User: The target is a death-on-curing family toxin from an Enterobacteriaceae type II toxin-antitoxin system. How does the starting minibinder sit on it?

Target: MITIEEATSVHEYLTNYYQNSDDPISPPGIKNIELLESAIARPFMTMNRKDVYPDDLDKAAALFHGVISNHCFHNGNKRTALLLTMCFLDRAGYWLDKCDDLQLFEFTRGVAAHEICENRIDEIKTIKAFFRSNSRKKKITDEQLSFIALSRHLTNAGFNIEDDGDYYSCSLYTF

Starting design: MREIKVKPPDSNGDLEGFIQLGKEMQKFLTSEEVARLREALIELVREKVKSEFRLILYEFLIRKYLRE

A model of the two together, with the target as the first chain:
């Protein structure tokens, strides 16, 4: 389940992230709270006591489509939809990481422009297919966040980590 | 100096495992130590992650799970 607080937190984070960029989120904030409530509720809709969007990729597609199409925020709806959906996929055990930033941006723009398929009734199904093709389960990663790199950054922050088999021993010092 | 012992994460060499490790460690840490831990993980992802959108996600998740 996704809350207004989570959606707002994502949007505020992005507003700050992009504030000094070439394309800031300006003006920030919710344009229509009822449309935002509708968009974040849609993934969990039922009909005849069955989920309209049964699996997590169905739900992610409905969420993405709803935040973009409802124009929930004054600005930054595409970026907010993307991060919020990626947060949802993270909780569901997926990384949307088999495509690069250009592919993500072009697909997202296409959704907003109704250019991803011929019939609008197929848009959510088309988004699901994109997510299925470009997501993977979190147990496998192509990005190397090696233990050596982790240990180096932790050591620099005052944490020495040793793998003792059954547990990690962490030595800390105070300044 | 003090020493703590924490469960190893279920996965290794990925962000999920590193966040899980951070969540276990923070149970034994002061707010200042948690802040240092959080920033160390953010610096790690900034070094290793090249996709802007994935970097945005990873920093957001680290800040969400390792509270100030």
């Amino acid at each position: 389940m996704i809350t207004i607080e989570e959606a707002t937190s994502v949007h505020e984070y992005l507003t700050n992230y992009y504030q000094n960029s070439d394309d800031p989120i300006s003006p920030p904030g919710i344009k229509n709270i009822e449309l935002l409530e509708s968009a974040i509720a849609r993934p969990f809709m039922t009909m005849n006591r069955k989920d309209v969007y049964p699996d997590d990729l169905d739900k992610a597609a409905a969420l993405f489509h709803g935040v973009i199409s409802n124009h929930c925020f004054h600005n930054g709806n595409k970026r907010t939809a993307l991060l919020l959906t990626m947060c949802f996929l993270d909780r569901a055990g997926y990384w949307l990481d088999k495509c690069d930033d250009l592919q993500l941006f072009e697909f997202t723009r296409g959704v907003a422009a109704h250019e991803i398929c011929e019939n609008r009734i197929d848009e959510i199904k088309t988004i699901k297919a994109f997510f299925r093709s470009n997501s993977r389960k979190k147990k496998i990663t192509d990005e190397q966040l090696s233990f050596i790199a982790l240990s180096r950054h932790l050591t620099n922050a005052g944490f020495n980590i040793e793998d003792d088999g059954d547990y990690y021993s962490c030595s800390l010092y105070t300044f | 100096m003090r020493e703590i012992k924490v469960k190893p994460p279920d996965s290794n060499g990925d962000l999920e495992g590193f966040i899980q490790l951070g969540k276990e460690m923070q149970k034994f840490l002061t707010s200042e130590e948690v802040a240092r831990l959080r920033e160390a993980l953010i610096e790690l992802v900034r070094e290793k992650v090249k996709s802007e959108f994935r970097l945005i996600l990873y920093e957001f998740l680290i800040r969400k799970y390792l509270r100030e």

Reply: Every structure and outcome here is computed, not measured. The binder's opening strand pairs with the target's strand from Y168 to L172. Its first two helices cover target L145, L150, H153 and F159, and its third lies against target Y13, L83, M86 and W95. Changes are always in the binder, and the residues they touch are the target's.

User: Explain how E33D, L41V, E59R and R63Y change binding. E33 only grazes F159 and L172, L41 grazes L150, and E59 and R63 graze Y13.

Reply: They erode predicted binding. D33 rests on L172, R59 still grazes Y13, and V41 and Y63 find no steady partner. Binder I4, M25 and L57 lose some packing, which may contribute.

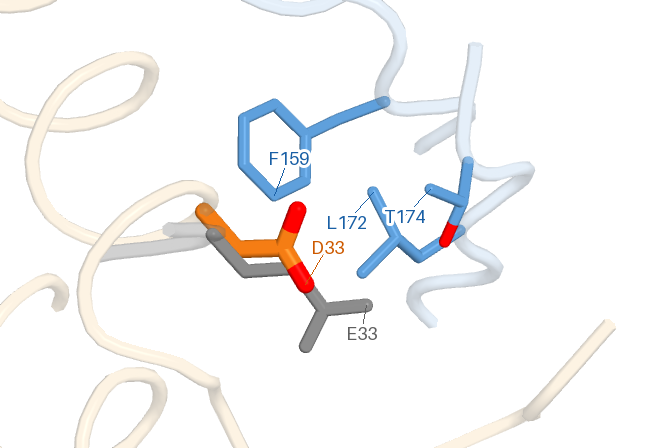
E33D near target F159, L172 and T174, with the old side chain gray, the new one orange and target residues blue. Dashes in these pictures mark polar contacts in a single prediction; the discussion ignores those that don't recur across predictions.

User: What do L44I, E47D, F53V and L61H do to affinity? L44 touches A149, L150 and H153, E47 bonds with R152 and H153, F53 touches L82, and L61 touches D90 and W95.

Reply: They lower predicted affinity sharply, leaving no reliable pose. Disturbing two binding helices together may be too much.

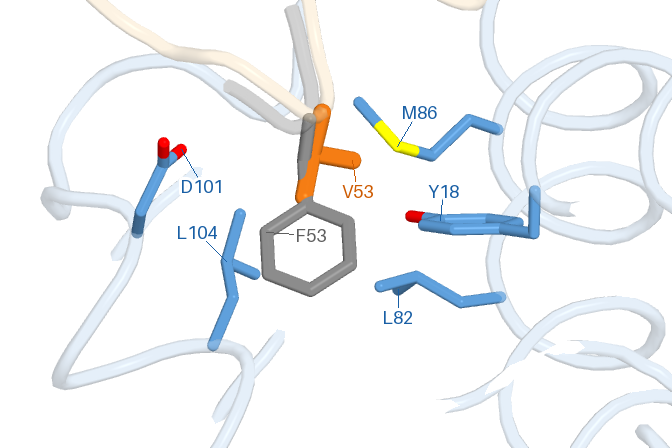
F53V near target L82, M86 and D101.

User: Could I4V, E47A and F60E weaken the interaction? I4 lies against C170 and L172, E47 salt-bridges R152, and F60 contacts V10, Y13 and C87.

Reply: Yes, it likely weakens greatly, and the binder cannot be placed with confidence. Removing a salt bridge and putting a charge on a greasy patch are both plausible causes.

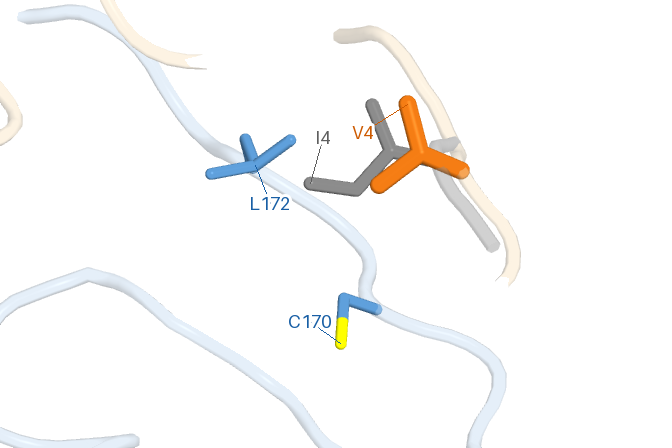
I4V beside target C170 and L172.

User: Is F60Y alone, on that V10, Y13 and C87 patch, an improvement?

Reply: Yes, a predicted improvement, and it becomes the best design so far. Y60 keeps the ring's packing, and its hydroxyl hydrogen-bonds to S9, the likely source of the gain.

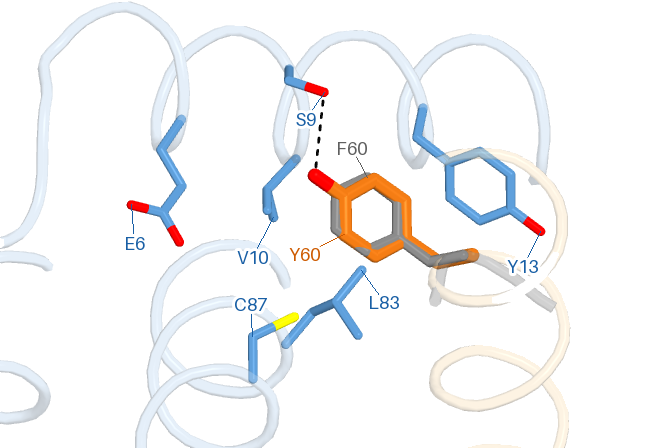
F60Y among target S9, V10, Y13 and C87.

User: How do S51N, I56P, L57F and Y60F change binding? S51 hydrogen-bonds to D101, I56 touches Y17 and L83, L57 touches L83, M86 and C87, and Y60 bonds to S9.

Reply: They erode modelled binding badly. N51 keeps D101 and F57 reaches D90 and W95, but the S9 bond disappears, as does binder K64's salt bridge with E6. Proline, lacking a backbone NH, may also strain the helix.

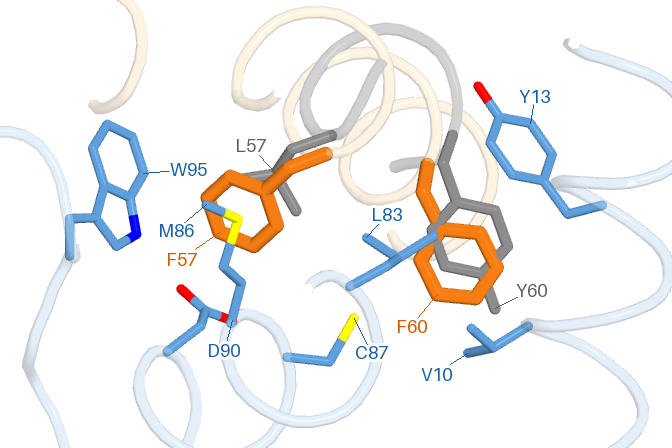
Y60F and L57F near target Y13, L83, M86 and W95.

User: Tell me what P8K, D10A, E16D and F18Y do to affinity. P8 rests on D166, Y167 and Y168, D10 has no steady partner, E16 brushes K138, and F18 touches L145, F147 and L150.

Reply: They raise predicted affinity, and all are carried forward. K8 salt-bridges D163 and hydrogen-bonds to the backbone of G165 and D166. D16 pairs with K138, Y18 keeps L150, and A10 merely brushes I140. The new charge pairs probably help.

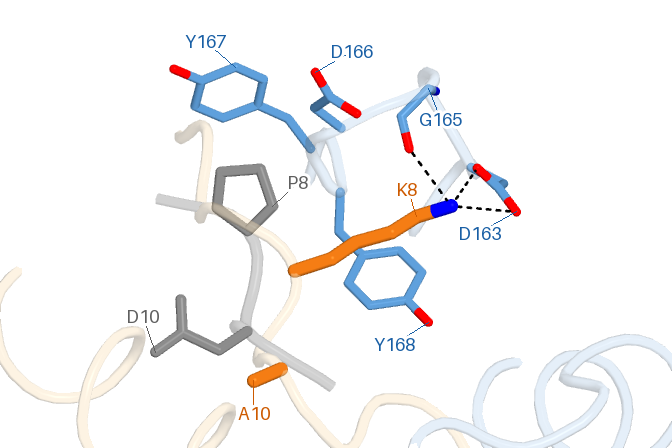
P8K and D10A, with target D163, D166 and Y168.

User: Could K8M, F53A, R54L and E59Q weaken the interaction? K8 pairs with D163, F53 touches L82, L83, M86 and F105, R54 touches D97, and E59 grazes Y13.

Reply: Unlikely; it is predicted to stay similar, so these are not kept. M8 loses the salt bridge but still lies along D166 to Y168. A53 retains M86, L54 retains D97, and Q59 hydrogen-bonds to Y13. Gains and losses may cancel.

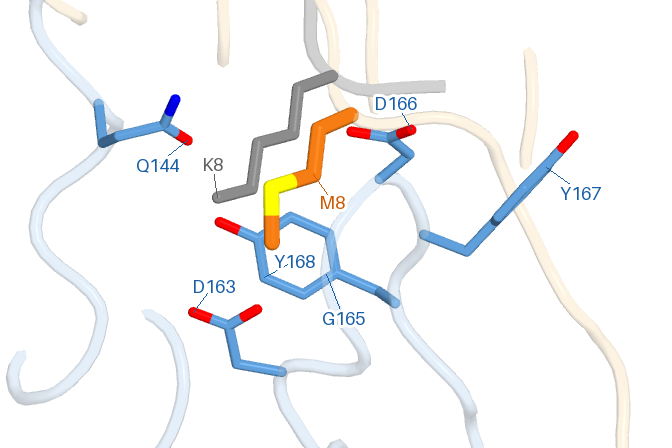
K8M beside target D163, D166, Y167 and Y168.

User: Do Y18Q, L37G and E47D improve on the best design so far? Y18 touches L150, L37 touches F159, and E47 bonds with R152 and H153.

Reply: No, the prediction is a large step backward, with a shifted pose. Q18 moves to S146 and F147, G37 gives up F159, and D47 loses both partners. Aspartate is probably too short, and glycine tends to loosen helices.

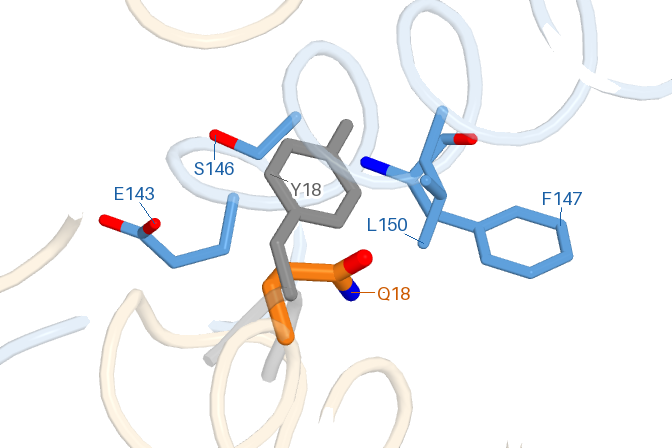
Y18Q near target S146, F147 and L150.

User: Explain how E43L, K48E and I56F change binding. E43 brushes H153, K48 brushes S146 and A149, and I56 touches Y13, Y17 and Y18.

Reply: They erode predicted binding severely. L43 and E48 make only glancing contact. F56 adds L14, but binder Y60 loses its bond to S9 and binder E52 its bond to Y17. The bulkier ring may displace the third helix.

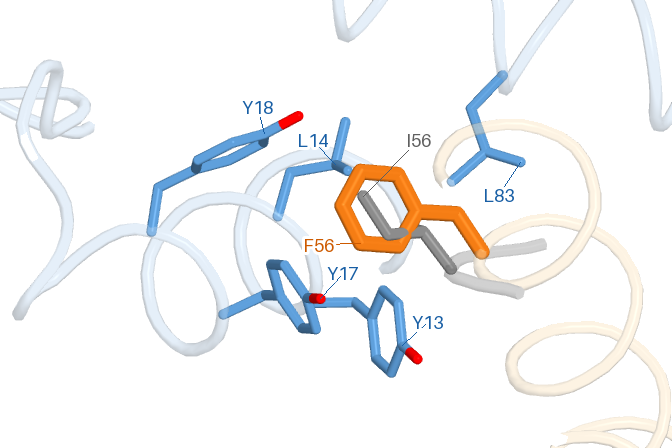
I56F among target Y13, L14, Y17 and Y18.

User: What do D14T, F53T and L57F do to affinity? D14 hydrogen-bonds to W95, F53 touches L82, L83, M86 and F105, and L57 touches L83, M86, C87 and W95.

Reply: They raise computed affinity, and all are kept. T14 touches T141, T53 contacts M86 and L104 and hydrogen-bonds to D101, and F57 extends to D90. Shrinking position 53 may make room for the ring at 57, which earlier fared badly in different company.

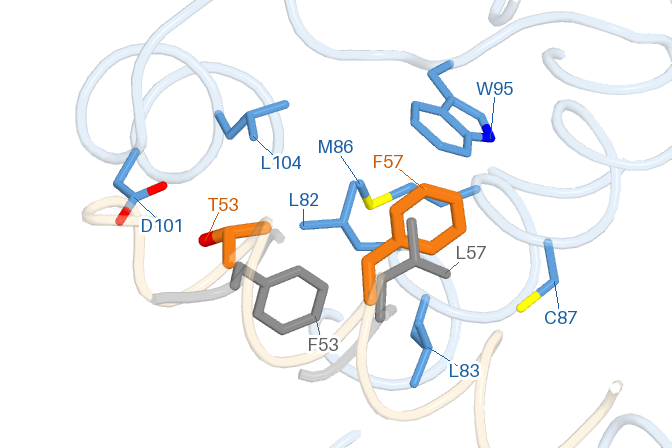
F53T and L57F near target M86, W95, D101 and L104.

User: Could G13K, K48E and R63I weaken the interaction? G13 brushes L145, K48 touches L145 near the like-charged R152, and R63 brushes Y13.

Reply: Unlikely; they are predicted to strengthen it, and all join the best design so far. K13 salt-bridges E143 and pairs its backbone with Q144 and L145. E48 hydrogen-bonds to S146, and I63 rests on Y13. Better charge matching may help, though K48E was also in a poorer mutant, so its value could depend on context.

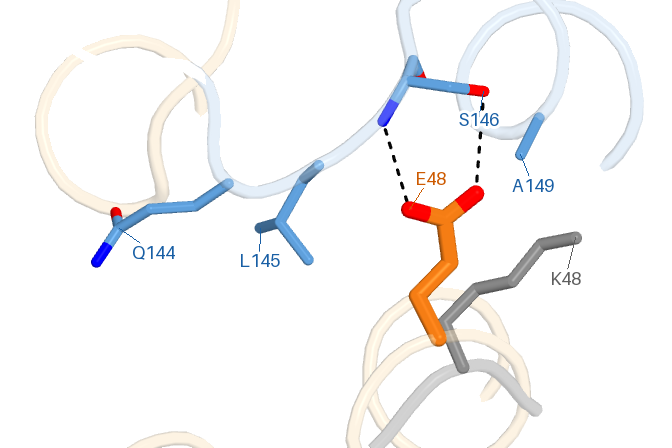
K48E beside target L145, S146 and A149.

User: Are K7G, E33F, L44N and E59M an improvement? K7 touches Y167, E33 touches F159, L44 touches A149, L150 and H153, and E59 grazes Y13.

Reply: No, a large predicted step backward, with no trustworthy pose. Polar asparagine probably suits the greasy site at 44 poorly, and glycine may slacken the strand.

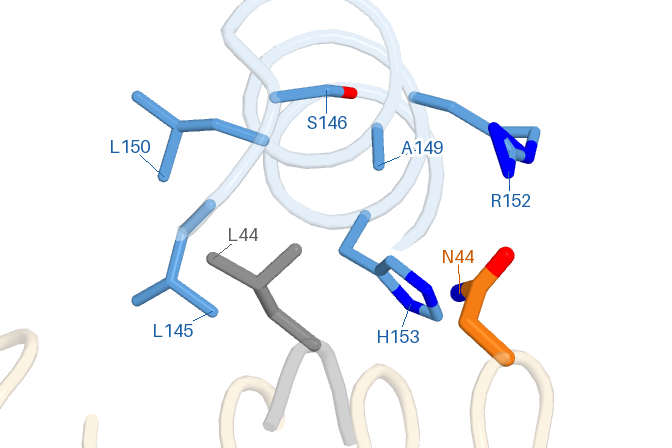
L44N laid onto the earlier design's pose, near target A149, L150 and H153.

User: How does Y60Q change binding? Y60 bonds to S9 and contacts V10, Y13, L83 and C87.

Reply: It erodes predicted binding. Q60 keeps only Y13. A polar side chain apparently cannot replace a ring that both fills the patch and reaches S9.

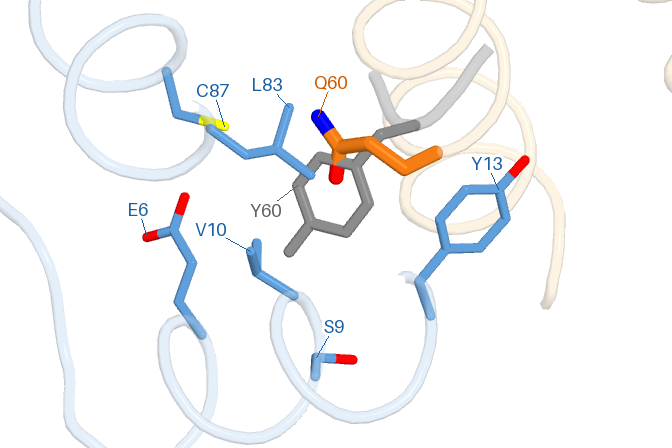
Y60Q near target S9, V10, Y13 and C87.

User: Tell me what K8A does to affinity. K8 pairs with D163 and lies along G165 to Y168.

Reply: It lowers predicted affinity. A8 makes only a backbone bond to Y168, in place of binder V6, which suggests the strand slips. Since the methionine mutant held its ground, length may matter here as well as charge.

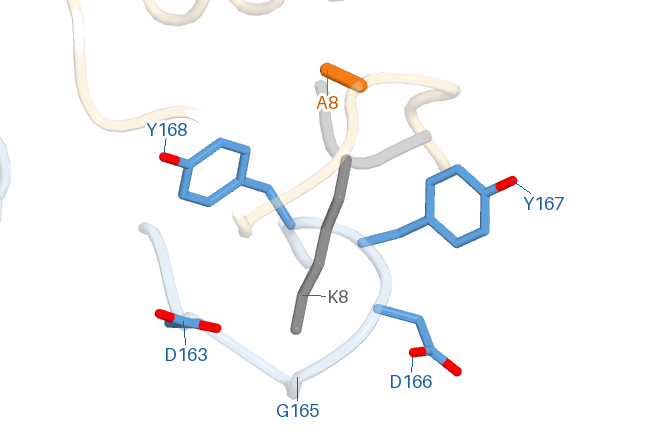
K8A beside target D163, D166 and Y168.

User: Could K8Q, K13N and E48V weaken the interaction? K8 pairs with D163, K13 with E143, and E48 bonds to S146.

Reply: Yes, it likely weakens greatly. Q8 still hydrogen-bonds to D163, but N13 and V48 keep only L145. Losing the salt bridges and the S146 bonds together is the probable cost.

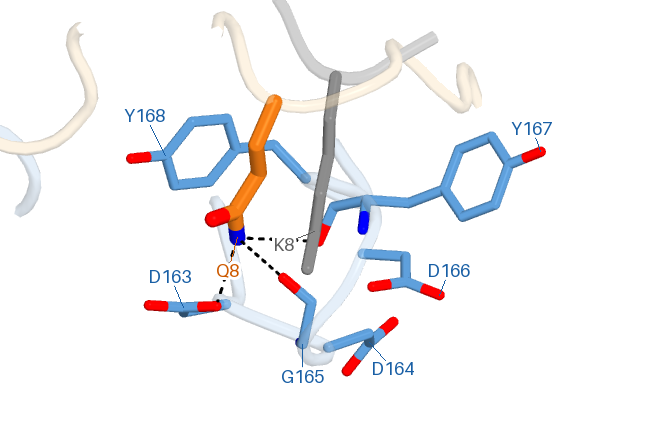
K8Q near target D163, G165 and Y167.

User: Do N12E, E33S and E43Y improve on the best design so far? N12 brushes Y168, E33 touches F159, and E43 touches H153.

Reply: No, a predicted step backward. The new side chains only skim the target, and binder R2 and I4 let go of L172. Weaker packing may explain it, but why the strand loosens is unclear.

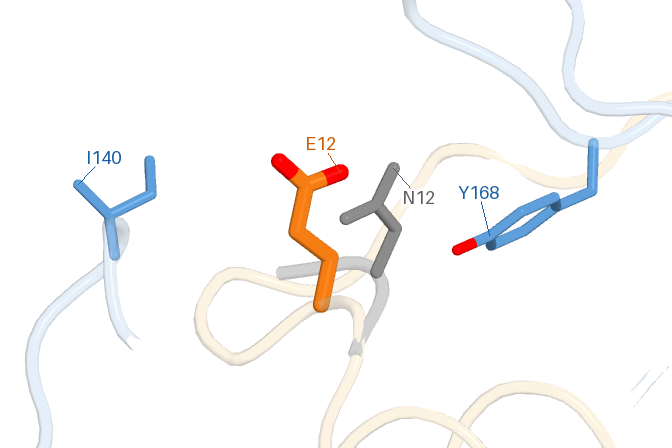
N12E near target I140 and Y168.

User: Explain how T14D, D16E and E48I change binding. T14 touches D142, D16 touches W95 and pairs with K138, and E48 bonds to S146.

Reply: They erode modelled binding heavily. D14 makes little contact, E16 loses K138 while staying near the like-charged D90, and I48 keeps only L145. Binder K13 also loses E143, so the polar network in this region probably unravels.

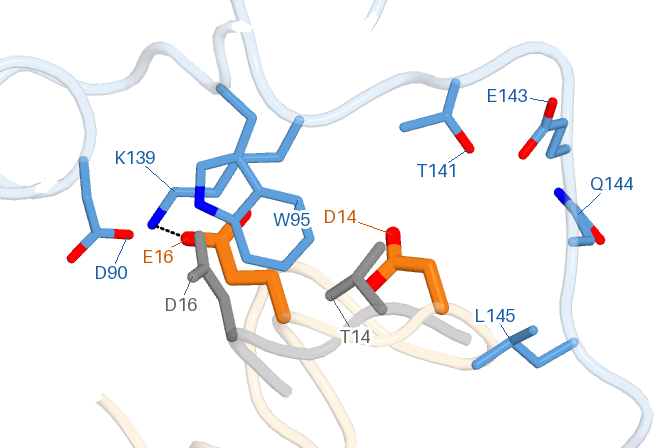
D16E and T14D near target D90, W95, T141 and E143.

User: Which design comes out best, and what does this target want?

Reply: The best carries P8K, D10A, G13K, D14T, E16D, F18Y, K48E, F53T, L57F, F60Y and R63I. It is predicted to bind far better than the start, with a confidently modelled interface.

Final design: MREIKVKKPASNKTLDGYIQLGKEMQKFLTSEEVARLREALIELVREEVKSETRLIFYEYLIIKYLRE

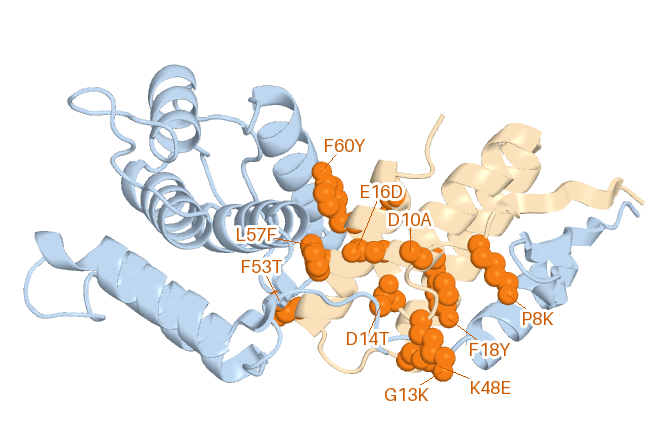
The whole final complex, target pale blue and binder pale orange, with side chains that differ from the start as orange spheres.

The predictions favor a binder strand paired with target Y168 to L172, and hydrophobic side chains at binder 25, 37 and 44 over target F159, L150 and H153. On the third helix they favor threonine at 53, phenylalanine at 57 and tyrosine at 60. Around these, they favor binder K8 facing D163, K13 facing E143, D16 facing K138, E47 facing R152 and E48 bonding to S146.

Only positions 8 and 60 are tested singly, and there the predictions disfavor alanine at 8 and losing the ring or hydroxyl at 60. Less certainly, they argue against shortening E47, polar residues at 44, greasy ones at 48, and proline or extra bulk at 56.